# Sequence changes in a nanobody against a Winogradskyella STAS/SEC14 domain protein

The target was a STAS/SEC14 domain-containing protein from an unclassified Winogradskyella.

Target sequence: MTDSLHLYFCDITIFKNYFIVVMKEGTDITVGHSDVLFDISKTYFGGKQFVYISNRINSYSVNPNVYKKINEIENLAGFAVVSYGFKTSGNVKIEQLYFDKPIEVFDNINDAKEWAKSVVKNLT

Starting nanobody, numbered sequentially along the chain: QVQLVESGGGLVRTGGSLRLSCAASGSINRHSAFKWYRQAPGLQREWIATIISKNVPSYASSVEGRFTGSRENEETVYLYLNNLEPEDTAVYYCEVRDYRDDERYWGQGTQVTVSS

The predicted pose of the binder on its target:
């Protein structure tokens, strides 16, 4: 099932095996927001494996406990970060502390989408 | 199977308000997506809102700020229509879906008529 959601803190585009999250500019992301993302994952994927793609177009802050909560999603197969400009790799070192699942950094959304499809295919 | 019954439509003046209800029967979980659509005479059915849980509403730009969706429980959602205008006149439909949905079912809808 595919869809698009326009929430007060982010925009989400949902595909068969992954969703792409664009956080809104200046947002402070907390555990309550991760609960919303969990509800969305259950609605669109149920127990099926999926990839979370973080498309970092905007500047925002994330409480590190959010990554712990996202990692607790049993059917999360991987986490992709799409970062733009000079600083394409450094931000995922913190995220890596909280994930026991594949995590990768990309400089464009298309490479992240292809990686997501590959990660899910290797699990089925 | 899931059956859907929309209600709460009626005739209101411009600037008025209505509350639409969508009641589902059958096996529905809290993670199902309820979607609201409307169809004016001679036009295509238009998506207007998606409601997944109490905290996950999404709206079309044409109704954002005026319409509010809420989920009362697993089987019932509301759509609050505020500051209604004549162009909001339509039959309003709901749909319920989850990740397993292969078919779509529509109820009879509920008519909203906004007079000048």
């Amino acid at each position: 099932m595919t869809d698009s959601l326009h929430l007060y803190f982010c925009d989400i585009t949902i595909f068969k095996n992954y969703f792409i999250v664009v956080m809104k500019e200046g947002t402070d992301i907390t555990v309550g927001h991760s609960d919303v993302l969990f509800d969305i994952s259950k609605t669109y994927f149920g127990g099926k494996q999926f990839v979370y793609i973080s498309n970092r177009i905007n500047s925002y802050s994330v409480n590190p406990n959010v990554y712990k909560k996202i990692n607790e999603i049993e059917n999360l197969a991987g986490f992709a970060v799409v970062s733009y400009g000079f600083k394409t790799s450094g931000n995922v070192k913190i995220e890596q502390l909280y994930f026991d699942k594949p995590i990768e950094v990309f400089d464009n959304i298309n490479d992240a989408k292809e990686w997501a499809k590959s990660v899910v295919k290797n699990l089925t | 199977q899931v059956q859907l019954v929309e209600s709460g439509g009626g005739l209101v003046r411009t600037g008025g308000s209505l509350r639409l209800s969508c009641a589902a029967s059958g096996s529905i979980n809290r993670h199902s997506a309820f979607k609201w659509y409307r169809q004016a005479p001679g036009l295509q059915r238009e998506w207007i809102a998606t409601i997944i849980s109490k905290n996950v509403p999404s709206y079309a730009s044409s109704v954002e700020g005026r319409f509010t969706g809420s989920r009362e429980n697993e089987e019932t959602v509301y759509l609050y229509l505020n500051n209604l205008e004549p162009e909001d006149t339509a039959v309003y439909y709901c749909e319920v879906r989850d990740y397993r949905d292969d078919e779509r079912y529509w109820g009879q809808g509920t008519q909203v008529t906004v007079s000048s």

All structures and changes in binding described here were predicted, not measured.

## D102->E

The first mutant lengthened D102, a CDR3 residue with no stable target contact, to glutamate. Predicted binding improved, and this became the running best. E102 made no stable contact either, but nanobody Y99 gained contact with target T2 and a hydrogen bond to D3, while a few contacts elsewhere were lost. Any benefit was probably indirect, through the set of the loop.

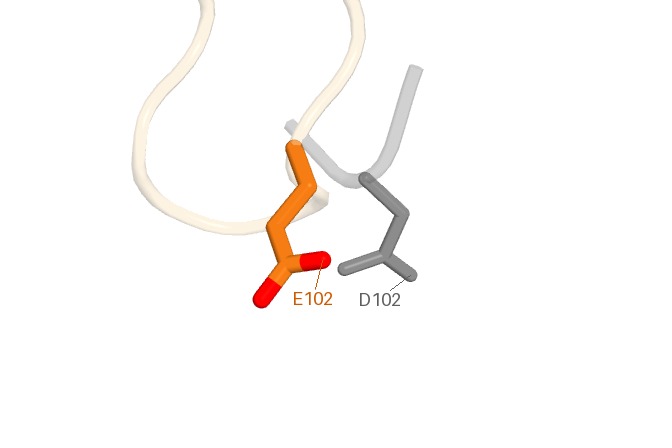
Close-up of D102->E, with the old side chain gray and the new one orange; target residues, blue in these views, are too distant to appear. Each close-up shows one of several predicted models, with close polar atoms joined by dashes; a bond that most other predictions lack is treated as absent in the text.

## Y99->R

In CDR3, Y99 lay against target T2, T43 and Y44 and hydrogen-bonded to D3. Arginine here sharply reduced predicted binding, and the complex could not be modelled with confidence. A flexible, charged chain was presumably a poor substitute for a flat ring on this partly aromatic surface.

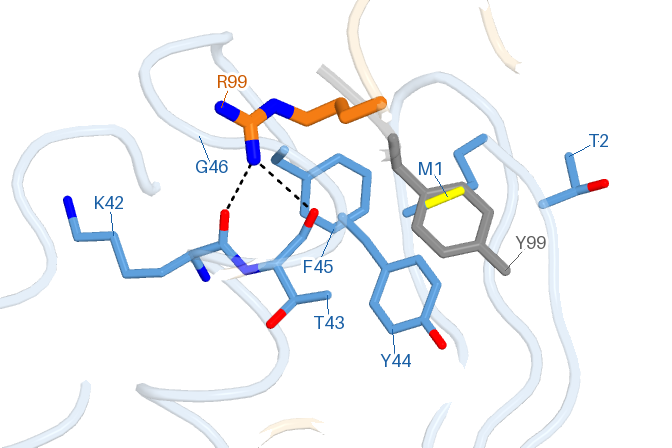
Y99->R, with target M1, T2 and K42 through G46.

## Y99->F

Phenylalanine removed only the hydroxyl from Y99, the partner of target T2, D3, T43 and Y44. Predicted affinity decreased, though less than with arginine. F99 kept the contacts with T2, T43 and Y44 but lost the hydrogen bond to D3, suggesting that both ring and hydroxyl contributed.

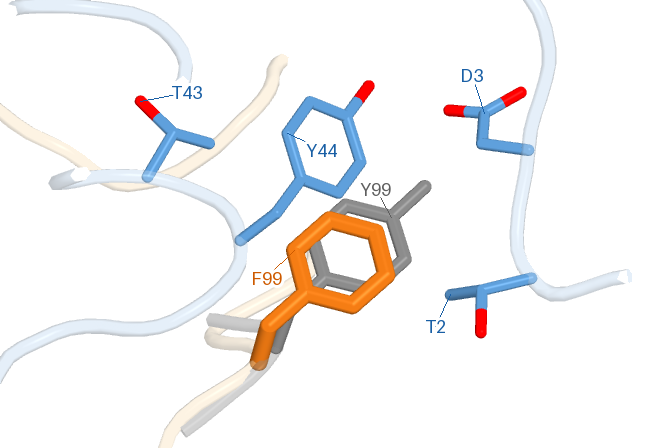
Y99->F, with target T2, D3, T43 and Y44.

## I52->F

I52 in CDR2 sat among target L5, I40, T43 and Y44, a largely hydrophobic patch where a strand meets a helix. With phenylalanine in its place, the modelled interface deteriorated badly. No reliable binding mode emerged, probably because the ring was too bulky for the space.

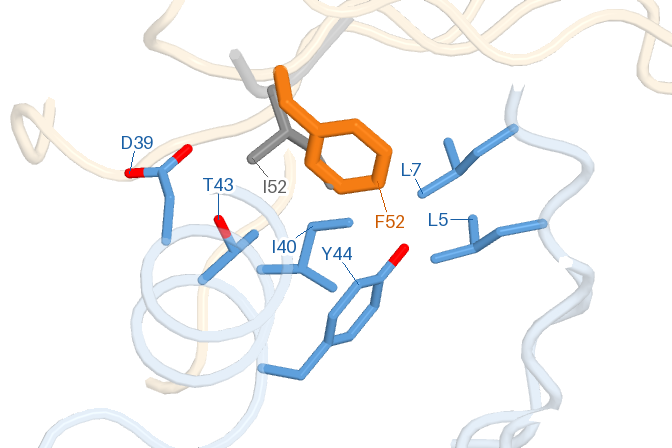
I52->F, with target L5, L7, D39, I40, T43 and Y44.

## I52->V

Valine shortened the same side chain, which touched target L5, I40, T43 and Y44, by one carbon. This change was expected to enhance affinity and joined E102 in the running best.

V52 retained only L5 and I40. Nanobody Y99 exchanged its T2 and D3 contacts for a backbone hydrogen bond with target T43 and contact with F45, while nanobody H31 lost its bond to T43 and R97 regained target M1. The smaller branched residue may have let the loops settle more comfortably against the helix.

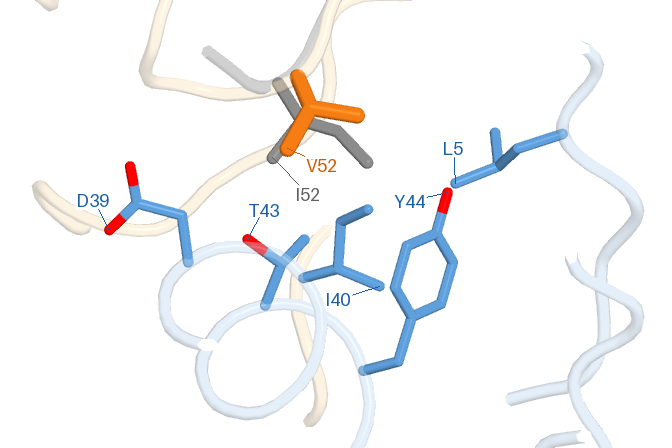
I52->V, with target L5, D39, I40, T43 and Y44.

## S53->R

S53 in CDR2, which only grazed target D39, was changed to arginine. Predicted binding fell steeply. R53 lay against D39 without forming a salt bridge, and nanobody Y99 shifted from target T43's backbone and F45 back toward T2 and D3. The long side chain may have disturbed the fit without earning any charge pairing.

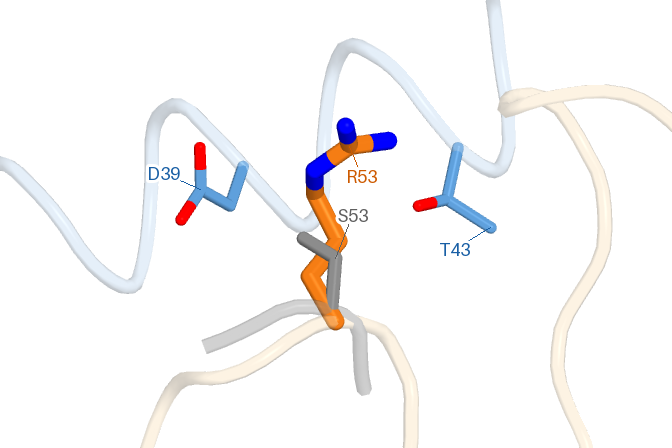
S53->R, with target D39 and T43.

## D101->G

This mutant removed the side chain of D101, a CDR3 residue in marginal contact with target M1. It was predicted to diminish binding greatly. G101 made a backbone hydrogen bond with target T43, and nanobody E102 formed a salt bridge with target K48, but nanobody Y99 lost target Y44 and F45. Glycine probably let the loop rearrange, and the new polar contacts did not appear to repay the lost aromatic packing.

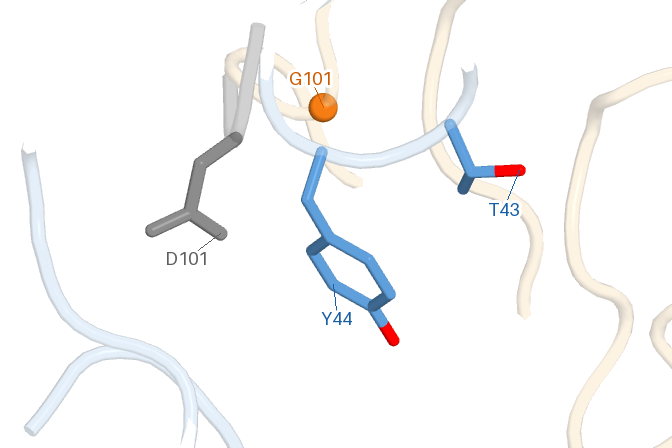
D101->G, with target T43 and Y44 and the old nanobody superposed on the new pose.

## H31->M

H31 in CDR1 rested against K42 on the target helix. Methionine caused a large drop in predicted affinity and left the nanobody's placement uncertain. A compact, polar ring may suit this charged edge better than a flexible hydrophobic chain.

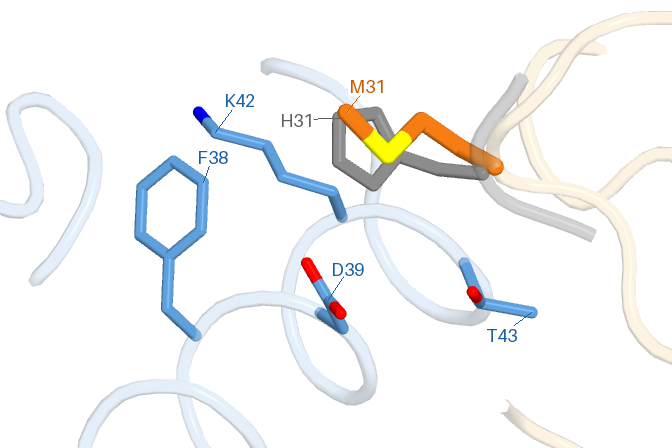
H31->M superposed on the earlier pose, with target F38, D39, K42 and T43.

## S32->I

Its neighbor S32, which just brushed target T43, was replaced by isoleucine. The modelled interface deteriorated severely. I32 made no more contact than serine had, and nanobody Y99 lost its backbone hydrogen bond with T43. The branched side chain may have crowded the adjacent CDR3.

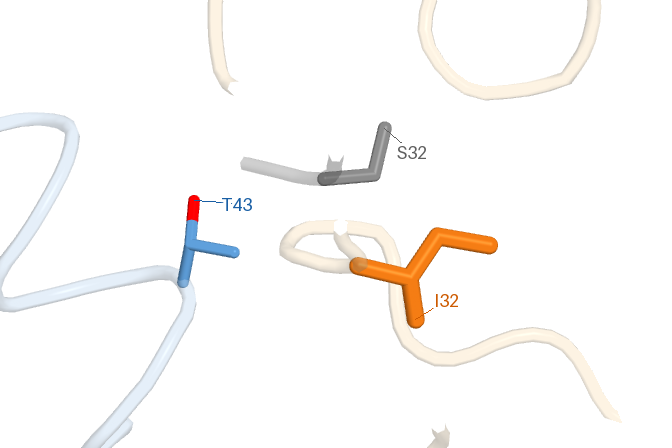
S32->I, with target T43.

## R104->S

R104 in CDR3 had no persistent target contact and was changed to serine. Predicted binding was essentially unchanged, so the running best kept arginine. S104 also stayed clear of the target. Although contacts shuffled elsewhere, including loss of the backbone bond between nanobody Y99 and target T43, this side chain seemed to matter little.

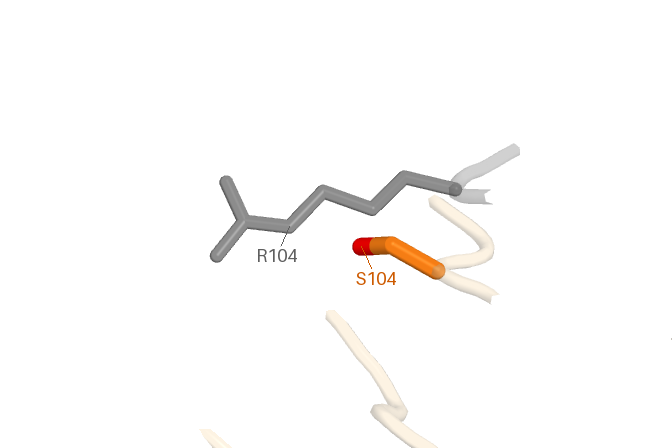
R104->S, with no target residue close enough to show.

## S58->A

S58 in CDR2 lay along the target strand, touching L5 and H6 and hydrogen-bonding to the H6 backbone. Alanine was expected to reduce affinity drastically, and no convincing complex was obtained. Losing the hydroxyl probably removed an anchor to the edge of the strand.

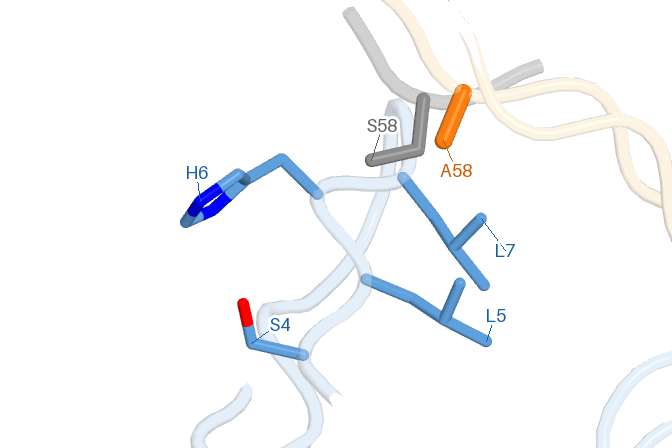
S58->A, with target S4, L5, H6 and L7.

## Y59->T

Next to it, Y59 made only glancing contact with target H6. With threonine there, predicted affinity increased, and the change was carried into the running best alongside V52 and E102. T59 remained just as peripheral, but nanobody V52 gained contact with target D39, and nanobody S53 with target V36. Removing the large ring may have let CDR2 lean toward the helix.

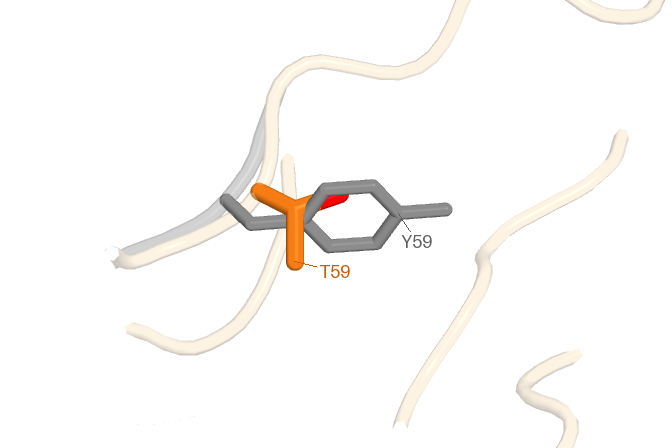
Y59->T, with no target residue in range.

## S58->D

Aspartate was then tried at S58, which still touched target L5 and H6 and bonded to the H6 backbone. Predicted binding was greatly reduced. D58 kept all these contacts, but nanobody V52 lost target D39, S53 lost target V36, and S32 lost the backbone hydrogen bond to target T43 present in the running best. Taken with alanine, this suggested that the site needed a group that was small and neutral as well as able to hydrogen-bond.

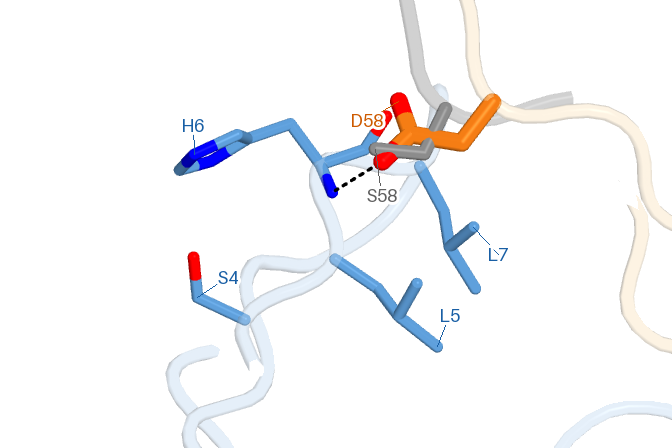
S58->D, with target S4, L5, H6 and L7.

## P57->A

P57 in CDR2 skimmed target H6 and L7. Changing it to alanine was predicted to diminish binding markedly. A57 was equally marginal, yet the same three helix contacts of nanobody S32, V52 and S53 disappeared as V52 moved toward target L5. Proline restricts the backbone, so its role was probably to hold the shape of CDR2.

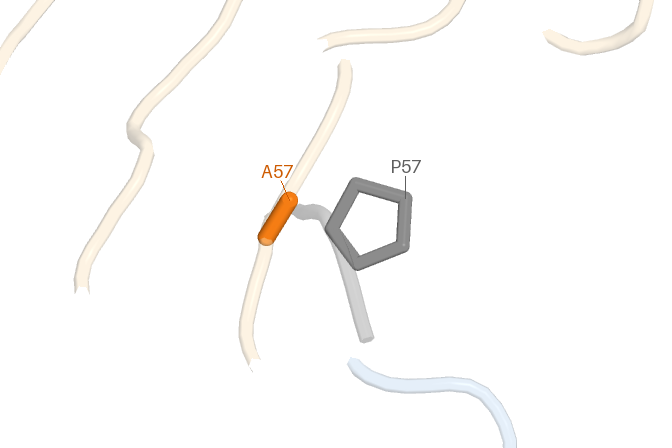
P57->A, with no target residue near enough to draw.

## H31->R

This mutant put arginine in place of H31, still resting on target K42. Predicted affinity decreased sharply. R31 left K42 to touch target T43 and G46 and hydrogen-bond to the backbone of T43 and Y44, while nanobody S32, V52 and S53 again lost helix contacts. As with methionine, a long chain seemed a poor replacement for the compact ring, despite the added hydrogen bonds.

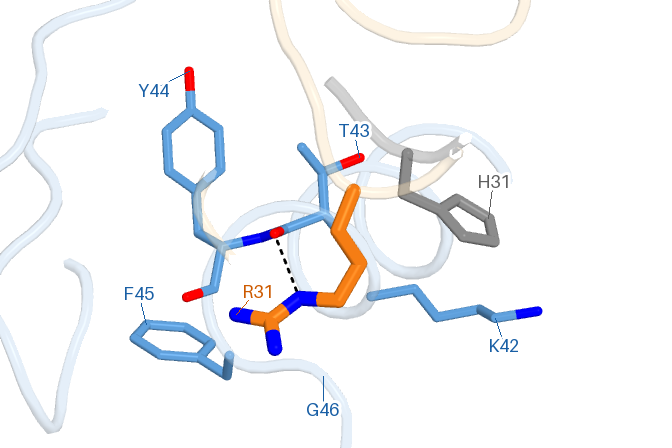
H31->R, with target K42 through G46 and the old nanobody superposed on the new pose.

## T50->R

T50 in CDR2 sat against target L5. Arginine made the modelled interface deteriorate so far that no dependable pose was found. There was probably neither room nor a suitable environment for a large charged group beside the leucine.

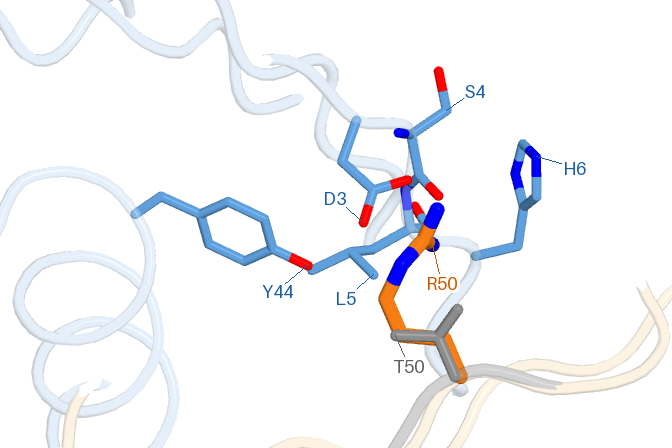
T50->R superposed on the earlier pose, with target D3 through H6 and Y44.

## V52->K

V52, now in contact with target D39, I40 and T43, was changed to lysine. Predicted binding was heavily reduced, and the model settled on no trustworthy arrangement. Although D39 offered an opposite charge nearby, lysine would probably have been partly buried in the hydrophobic patch. All the residues tried here fitted a preference for a small, nonpolar side chain.

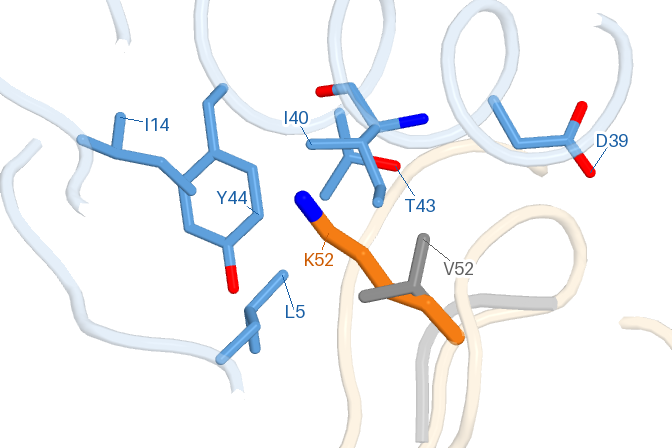
V52->K superposed on the earlier pose, with target L5, I14, D39, I40, T43 and Y44.

## P57->R

Arginine was also substituted for P57, at the fringe of target H6 and L7. The change was expected to reduce affinity substantially. R57 touched them just as lightly, while nanobody V52 lost target D39 and I40, and S32 lost its bond to target T43. Similar results from two such different replacements pointed to the loss of proline's rigidity as the likely cause.

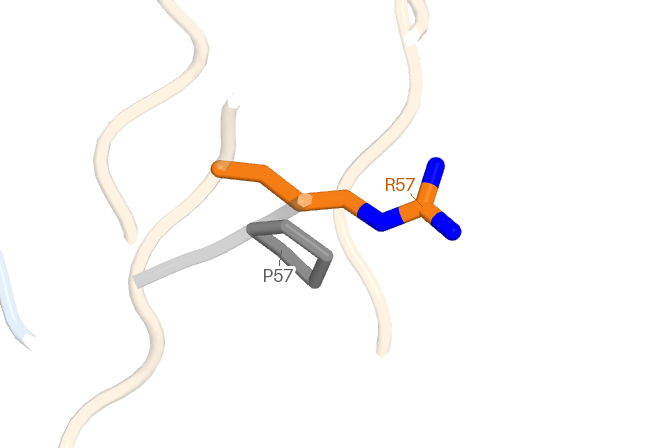
P57->R, with no target residue close enough to appear.

## The overall best design

The best design combined I52->V, Y59->T and D102->E. Its interface was modelled with confidence, and its predicted binding was greatly improved over the start.

Final sequence: QVQLVESGGGLVRTGGSLRLSCAASGSINRHSAFKWYRQAPGLQREWIATIVSKNVPSTASSVEGRFTGSRENEETVYLYLNNLEPEDTAVYYCEVRDYRDEERYWGQGTQVTVSS

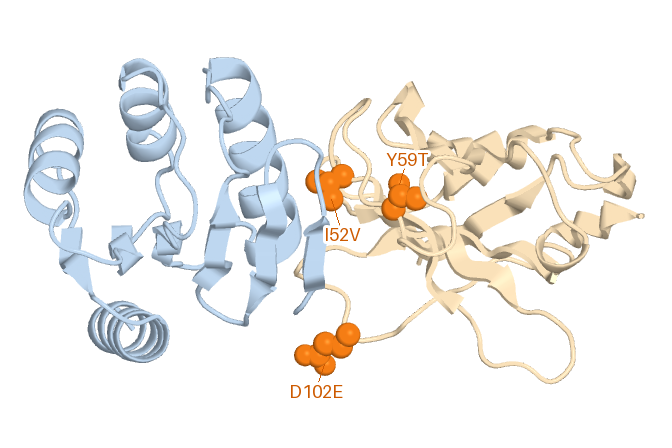
The final complex, with the target pale blue, the nanobody pale orange and the side chains that differ from the start as orange spheres.

## What this target wants from a binder

The predictions favored a close fit across the target's N-terminal strand and the helix from V36 to F45. At the strand, they favored serine at nanobody position 58, bonding to the backbone of target H6, and threonine over arginine at 50, against target L5. At the helix, the preferred residues were a small hydrophobe at 52, serines at 32 and 53, histidine at 31 against target K42, and tyrosine at 99, which bonded backbone to backbone with target T43 and lay across Y44, F45, G46 and K48.

Nanobody K35 formed a salt bridge with target D3, V56 touched target L7, Y8 and V36, and R97 touched target M1, but none of the three was varied.

The modelled gains came from trimming position 52 and from changes at 59 and 102 that made little or no target contact. The predictions disfavored added bulk or charge at the contact positions, even when it brought new hydrogen bonds, and changes likely to loosen the loops, such as replacing P57 or putting glycine at 101.